How can a binder cover a helical surface where aromatic and aliphatic side chains lie beside charged ones? Burying the oily groups is favorable, but polar groups stripped of water need new partners. Here a nanobody faces that problem on the nucleotide exchange factor GrpE from Nitrososphaeria.

Target sequence: MTYEDLIHDSITFFENAQKRTMEKIEQTERESTKLQLNKELEAFEHLKGYWNQEKLRLELNKKYSSS

Starting nanobody: EVQLVESGGGLVQPGGSLRLSCAASGRTSSIEAMGWFRQAPGKGRELVASILSFSDRGYYPDSVEGRFTISRDNAKRMVYLQMNSLRAEDTAVYYCAAYTGDEDGPAYIYWGQGTQVTVSS

Here is the predicted structure of the unmutated complex.
């Protein structure tokens, strides 16, 4: 339960970071700045990936424990 | 491997300020992001600040936005958390965390030992 909350909150945290970054890309004309911001989006996706793996692990543990 | 050591915790009155420090050592070149988590007694750990290794931009949940600021000094391998306008609800053990990974391996998270912050009313 508490660990599930940490996983959920962490994914939401990085989703919000991506939203703010995408808004900045829309406001930016300079290509070098857009490139930097897109690197940030990719990094946030990778960080979300860690927590998505934890989510999958937890779901698999529940299945094995149930059966 | 990465080792993280937090410092700077203590007792502070409501409305006060503290600055936490996190020293990183080991294979720090693989760190993609640093963060601060906190855990109050009897509660789960929560993420309160994050910063990417290649950016100066900090990210925060609504609960601490405007009061907490994460920063880093790459030359000293340090990450900081400036906490202002502290409230009793900020009382917790604060953990430094490092997200690592490379193109060939999965991401990992490393944790420090924690430093206690107590905001007494």
């Amino acid at each position: 339960m508490t660990y599930e909350d940490l996983i959920h909150d962490s994914i939401t945290f990085f989703e919000n970071a991506q939203k703010r970054t995408m808004e900045k890309i829309e406001q930016t004309e300079r290509e070098s700045t857009k490139l930097q911001l897109n690197k940030e989006l990719e990094a946030f996706e990778h960080l979300k990936g860690y927590w998505n793996q934890e989510k999958l692990r937890l779901e698999l543990n529940k299945k094995y424990s149930s059966s | 491997e990465v080792q993280l050591v937090e410092s700077g915790g203590g007792l502070v009155q409501p409305g006060g300020s503290l600055r936490l420090s996190c020293a990183a050592s080991g294979r720090t070149s693989s760190i993609e992001a640093m963060g601060w988590f906190r855990q109050a007694p009897g509660k789960g750990r929560e993420l309160v600040a994050s910063i990417l290794s290649f950016s100066d931009r900090g990210y925060y949940p609504d609960s601490v936005e405007g009061r907490f600021t994460i920063s880093r000094d790459n030359a000293k391998r340090m990450v900081y958390l400036q906490m202002n306008s502290l409230r009793a609800e900020d009382t917790a053990v604060y953990y430094c965390a490092a997200y690592t990974g490379d193109e060939d391996g999965p991401a990992y998270i490393y944790w420090g030992q924690g430093t206690q912050v107590t905001v007494s009313s």

All structures and outcomes here are a model's predictions, unverified by experiment. Each variant applies its swaps to the running best, initially the starting nanobody. Numbering runs sequentially along each chain, not by an antibody scheme.

Problem: What does L52F/S55G do to predicted affinity?

Solution: It lowers it. In CDR2, binder Leu52 rests against target Glu40, Ala43 and Phe44; phenylalanine keeps these and adds target Leu47. Glycine, however, gives up binder Ser55's hydrogen bond to Glu40, and binder Tyr59 loses its bond to target Thr21. These losses may outweigh the extra packing.

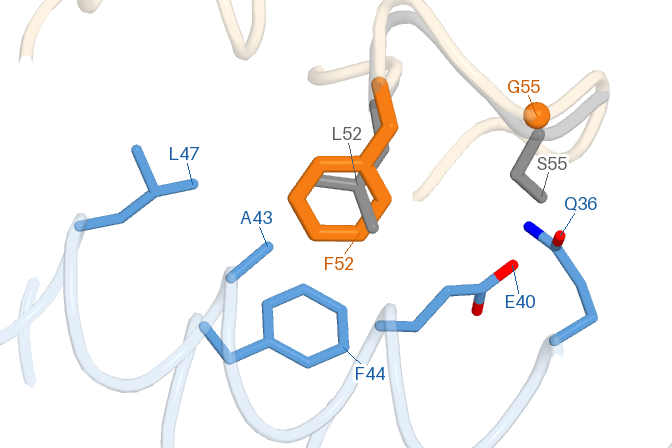
L52F/S55G near target Glu40, Phe44 and Leu47, with old side chains gray, new ones orange and target residues blue. These views use one predicted model apiece and draw its polar contacts as dashes; some don't hold up in repeat predictions, and the text doesn't count them.

Problem: Does L52D/Y59S show enhanced modelled affinity over the running best?

Solution: No, greatly diminished, and the model finds no reliable pose. Binder Tyr59 covers target Phe13, Ala17 and Phe44 and hydrogen-bonds to Thr21 and Glu40. Serine is probably too short to do likewise, while aspartate at binder position 52 would bring negative charge near Glu40.

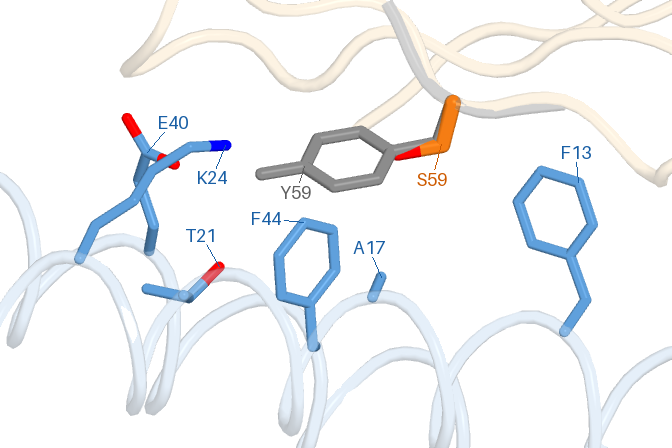
Y59S overlaid on the earlier pose, near target Phe13, Thr21 and Phe44.

Problem: Is the E32S/Y99D variant predicted to be the better binder?

Solution: No, predicted far worse, with its placement uncertain. Binder Glu32 in CDR1 hydrogen-bonds to target His46. Binder Tyr99 in CDR3 nestles among target Phe14, Leu47 and Trp51, hydrogen-bonding to the last. Aspartate seems ill suited to that oily patch, though either swap could contribute.

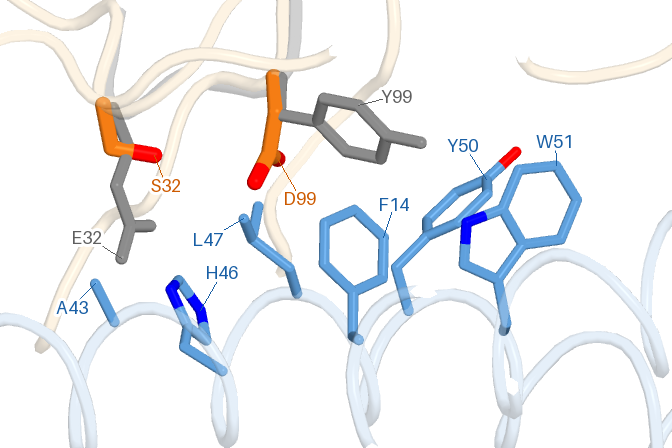
E32S/Y99D overlaid on the earlier pose, near target Phe14, His46 and Trp51.

Problem: Should F54P be avoided?

Solution: Yes, predicted binding drops sharply, and no dependable pose emerges. Binder Phe54 lies against target Gln36, Lys39, Glu40 and Ala43, its backbone hydrogen-bonded to Gln36. Proline removes the aromatic ring and constrains the backbone, plausibly disrupting both interactions.

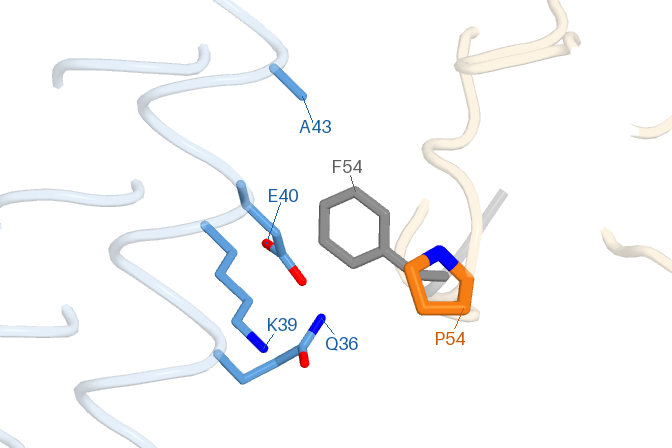
F54P beside target Gln36, Lys39, Glu40 and Ala43.

Problem: Tell me what S55Y does to computed affinity.

Solution: It lowers it greatly, leaving the binding geometry unresolved. The binder's small Ser55 donates a hydrogen bond to target Glu40. Tyrosine carries its hydroxyl much farther out, so it probably cannot stand in.

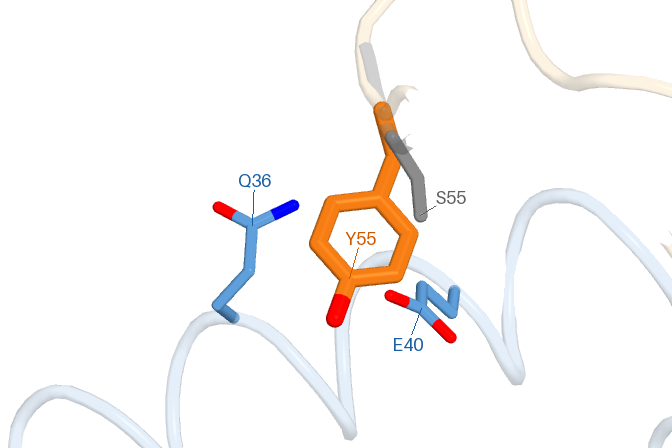
S55Y beside target Gln36 and Glu40.

Problem: Does A33L/L52Y enhance predicted affinity?

Solution: No, it is much diminished, and the nanobody cannot be placed reliably. Binder Ala33 in CDR1 touches target Leu47, a helical turn from the patch under binder Leu52. Enlarging both side chains may crowd that helix.

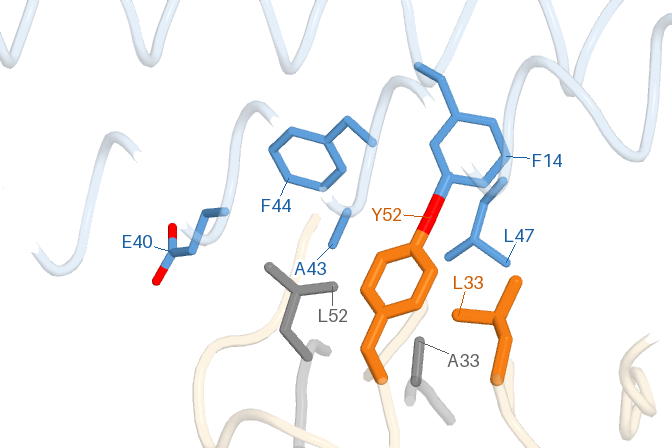
A33L/L52Y near target Glu40, Phe44 and Leu47.

Problem: Is the D104L/I109L variant predicted to be the better binder?

Solution: Yes, predicted better, and it becomes the running best. In CDR3, binder Ile109 meets only target Tyr50, whereas leucine, branching farther from the backbone, also reaches Trp51. Binder Gly105 gains a backbone hydrogen bond to target His46. Binder position 104 makes no lasting contact before or after, though an indirect contribution is possible.

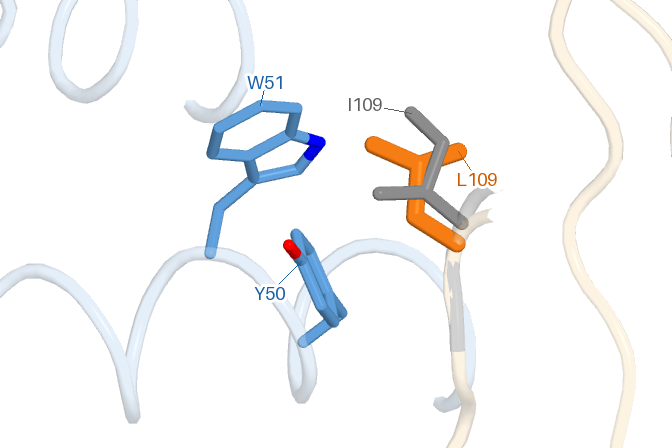
I109L beside target Tyr50 and Trp51.

Problem: Should L52T/F54L be avoided?

Solution: Yes, modelled binding falls steeply. Binder Thr52 adds a hydrogen bond to target Glu40 but loses Ala43. Binder Leu54 keeps the backbone bond to target Gln36, yet of the ring's four packing partners only Lys39 remains. The new bond apparently cannot repay the lost coverage.

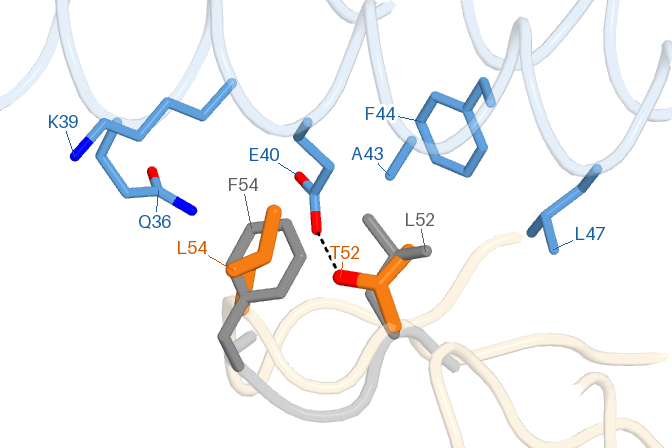
L52T/F54L near target Gln36, Lys39, Glu40 and Ala43.

Problem: What does A107V do to predicted affinity?

Solution: It raises it, and the swap is kept. Binder Ala107 in CDR3 only grazes target His46 and Tyr50. Valine settles against both rings, its two extra methyl groups probably filling a gap.

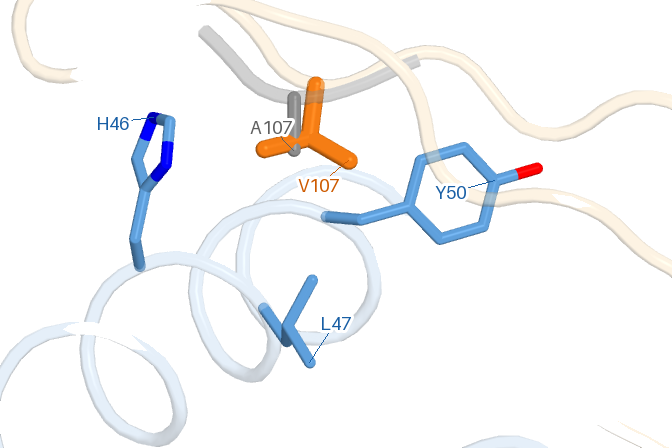
A107V beside target His46, Leu47 and Tyr50.

Problem: Does Y99F/L109Y show enhanced computed affinity over the running best?

Solution: No, greatly diminished. Both binder positions keep their packing partners, but Phe99 lacks the hydroxyl for hydrogen bonding to target Trp51. That loss may matter, as may the bulk of binder Tyr109; this variant cannot separate them.

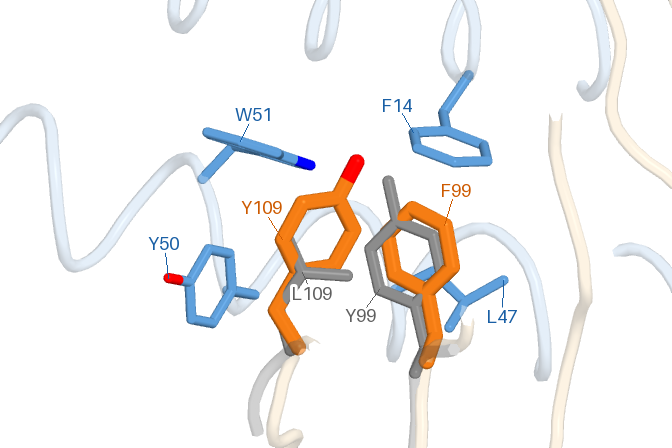
Y99F/L109Y near target Phe14, Leu47, Tyr50 and Trp51.

Problem: Is the Y99I/Y108I variant expected to bind better?

Solution: No, it is predicted far worse. Binder Ile99 holds target Leu47 but loses Phe14 and Trp51, while binder position 108 gives up a glancing contact with target Tyr50. CDR3 backbone bonds to target His46 also vanish. Gains elsewhere, including a salt bridge from binder Asp62 to target Arg20, apparently fall short.

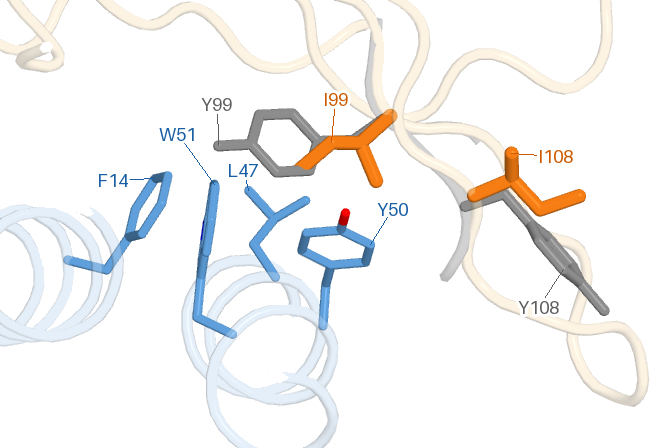
Y99I/Y108I near target Phe14, Leu47, Tyr50 and Trp51.

Problem: Should F54N/Y99V be avoided?

Solution: Yes, expected binding drops heavily, with no trustworthy pose. The binder loses one ring beside target Lys39 and Ala43 and another beside target Phe14 and Trp51. The smaller replacements probably cover too little of either patch.

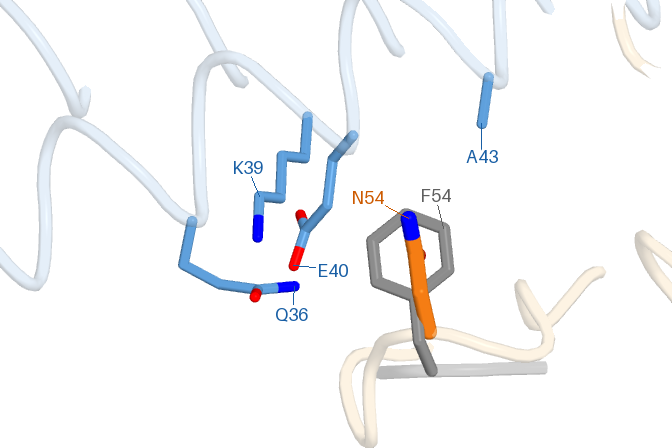
F54N beside target Gln36, Lys39, Glu40 and Ala43.

Problem: Tell me what S50D/Y99R does to modelled affinity.

Solution: It lowers it greatly, and the nanobody shifts. In CDR2, Asp50 touches target Phe14 as well as serine's partner, Phe13. Binder Arg99 retains only target Leu47, and the binder's framework Phe37 parts from target Trp51. Placing charges against these nonpolar groups is likely costly.

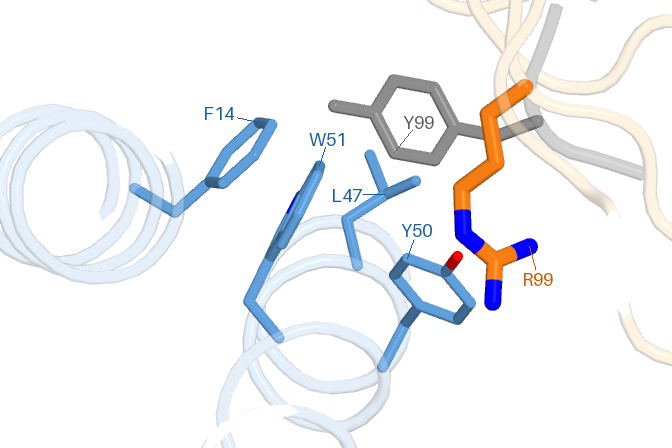
Y99R near target Phe14, Leu47, Tyr50 and Trp51.

Problem: Does E32L/G101Y enhance predicted affinity?

Solution: Yes, it is enhanced, and both swaps carry forward. Binder position 32 trades its hydrogen bond to target His46 for nonpolar contact with target Ala43 and Leu47. Binder Tyr101 leans on His46, where glycine had no stable contact. Binder Asp102 and Gly105 lose their backbone bonds to that histidine, suggesting that packing can replace hydrogen bonding here.

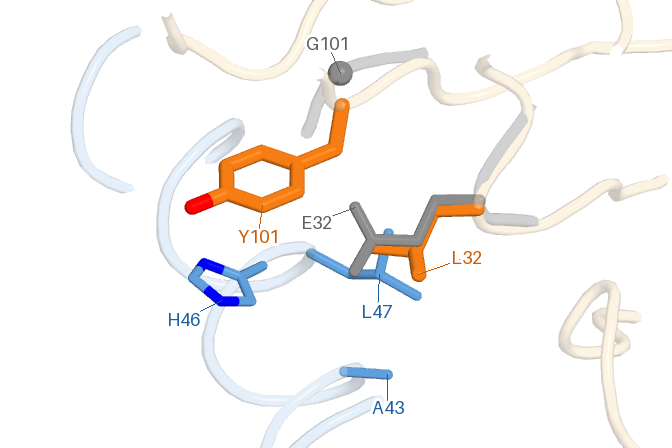
E32L/G101Y beside target Ala43, His46 and Leu47.

Problem: Is the L52K variant predicted to be the better binder?

Solution: No, predicted far worse, without a convincing pose. Lysine might seem a partner for target Glu40, but binder Leu52 also covers target Ala43 and Phe44, where a charge is probably hard to bury.

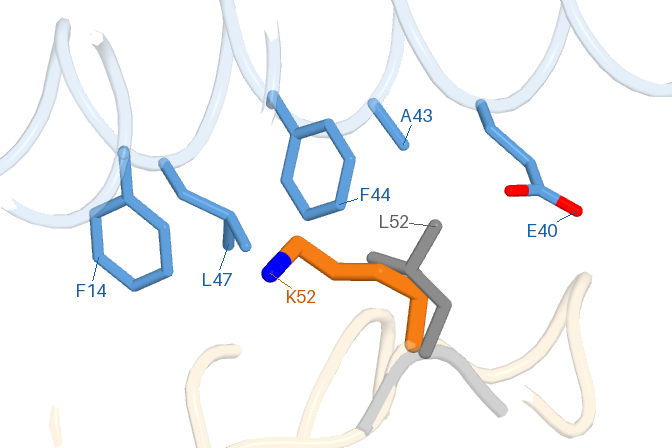
L52K overlaid on the earlier pose, near target Glu40, Ala43 and Phe44.

Problem: Should L52I/S55R be avoided?

Solution: Yes, predicted binding drops. Binder Ile52 keeps leucine's partners, while Arg55 replaces serine's hydrogen bond to target Glu40 with a salt bridge and presses on target Gln36. Binder Phe54 loses its backbone bond to Gln36, perhaps because the loop adjusts to the new side chains.

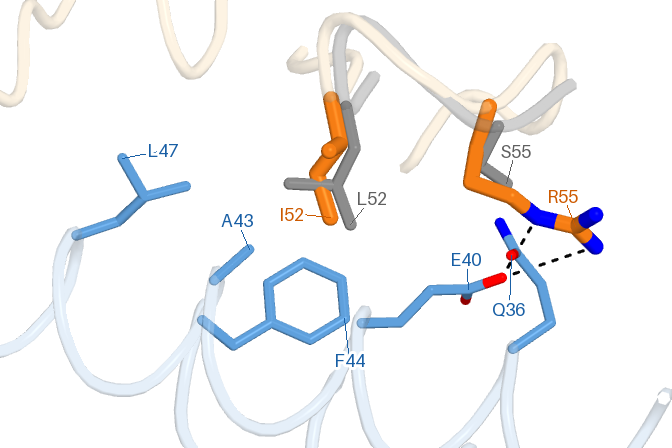
L52I/S55R near target Gln36, Glu40, Ala43 and Phe44.

The best design overall carries E32L/G101Y/D104L/A107V/I109L. Its interface is modelled with confidence, and it is predicted to bind far better than the start.

Final sequence: EVQLVESGGGLVQPGGSLRLSCAASGRTSSILAMGWFRQAPGKGRELVASILSFSDRGYYPDSVEGRFTISRDNAKRMVYLQMNSLRAEDTAVYYCAAYTYDELGPVYLYWGQGTQVTVSS

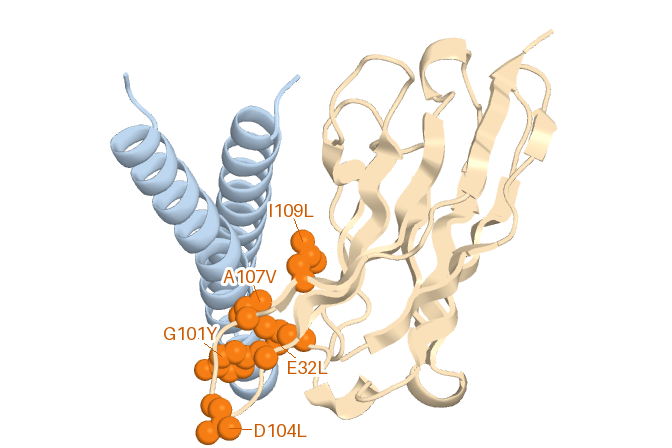
The final complex, with the target pale blue, the binder pale orange and the changed side chains as orange spheres.

What, then, does this target want? The predictions favor keeping the binder's Tyr99 against target Phe14, Leu47 and Trp51, and its Tyr59 over target Phe13 and Phe44. Around target Glu40, they favor leucine at binder position 52, an aromatic ring at 54 and a small hydrogen-bond donor at 55.

They also favor fuller packing along target Ala43 to Trp51, with leucines at binder positions 32 and 109, tyrosine at 101 and valine at 107, though only the valine is tested alone. They argue against lysine at binder position 52, proline at 54 and tyrosine at 55 and, on the evidence of paired swaps, against replacing Tyr99 or putting charges on the target's aromatic patch.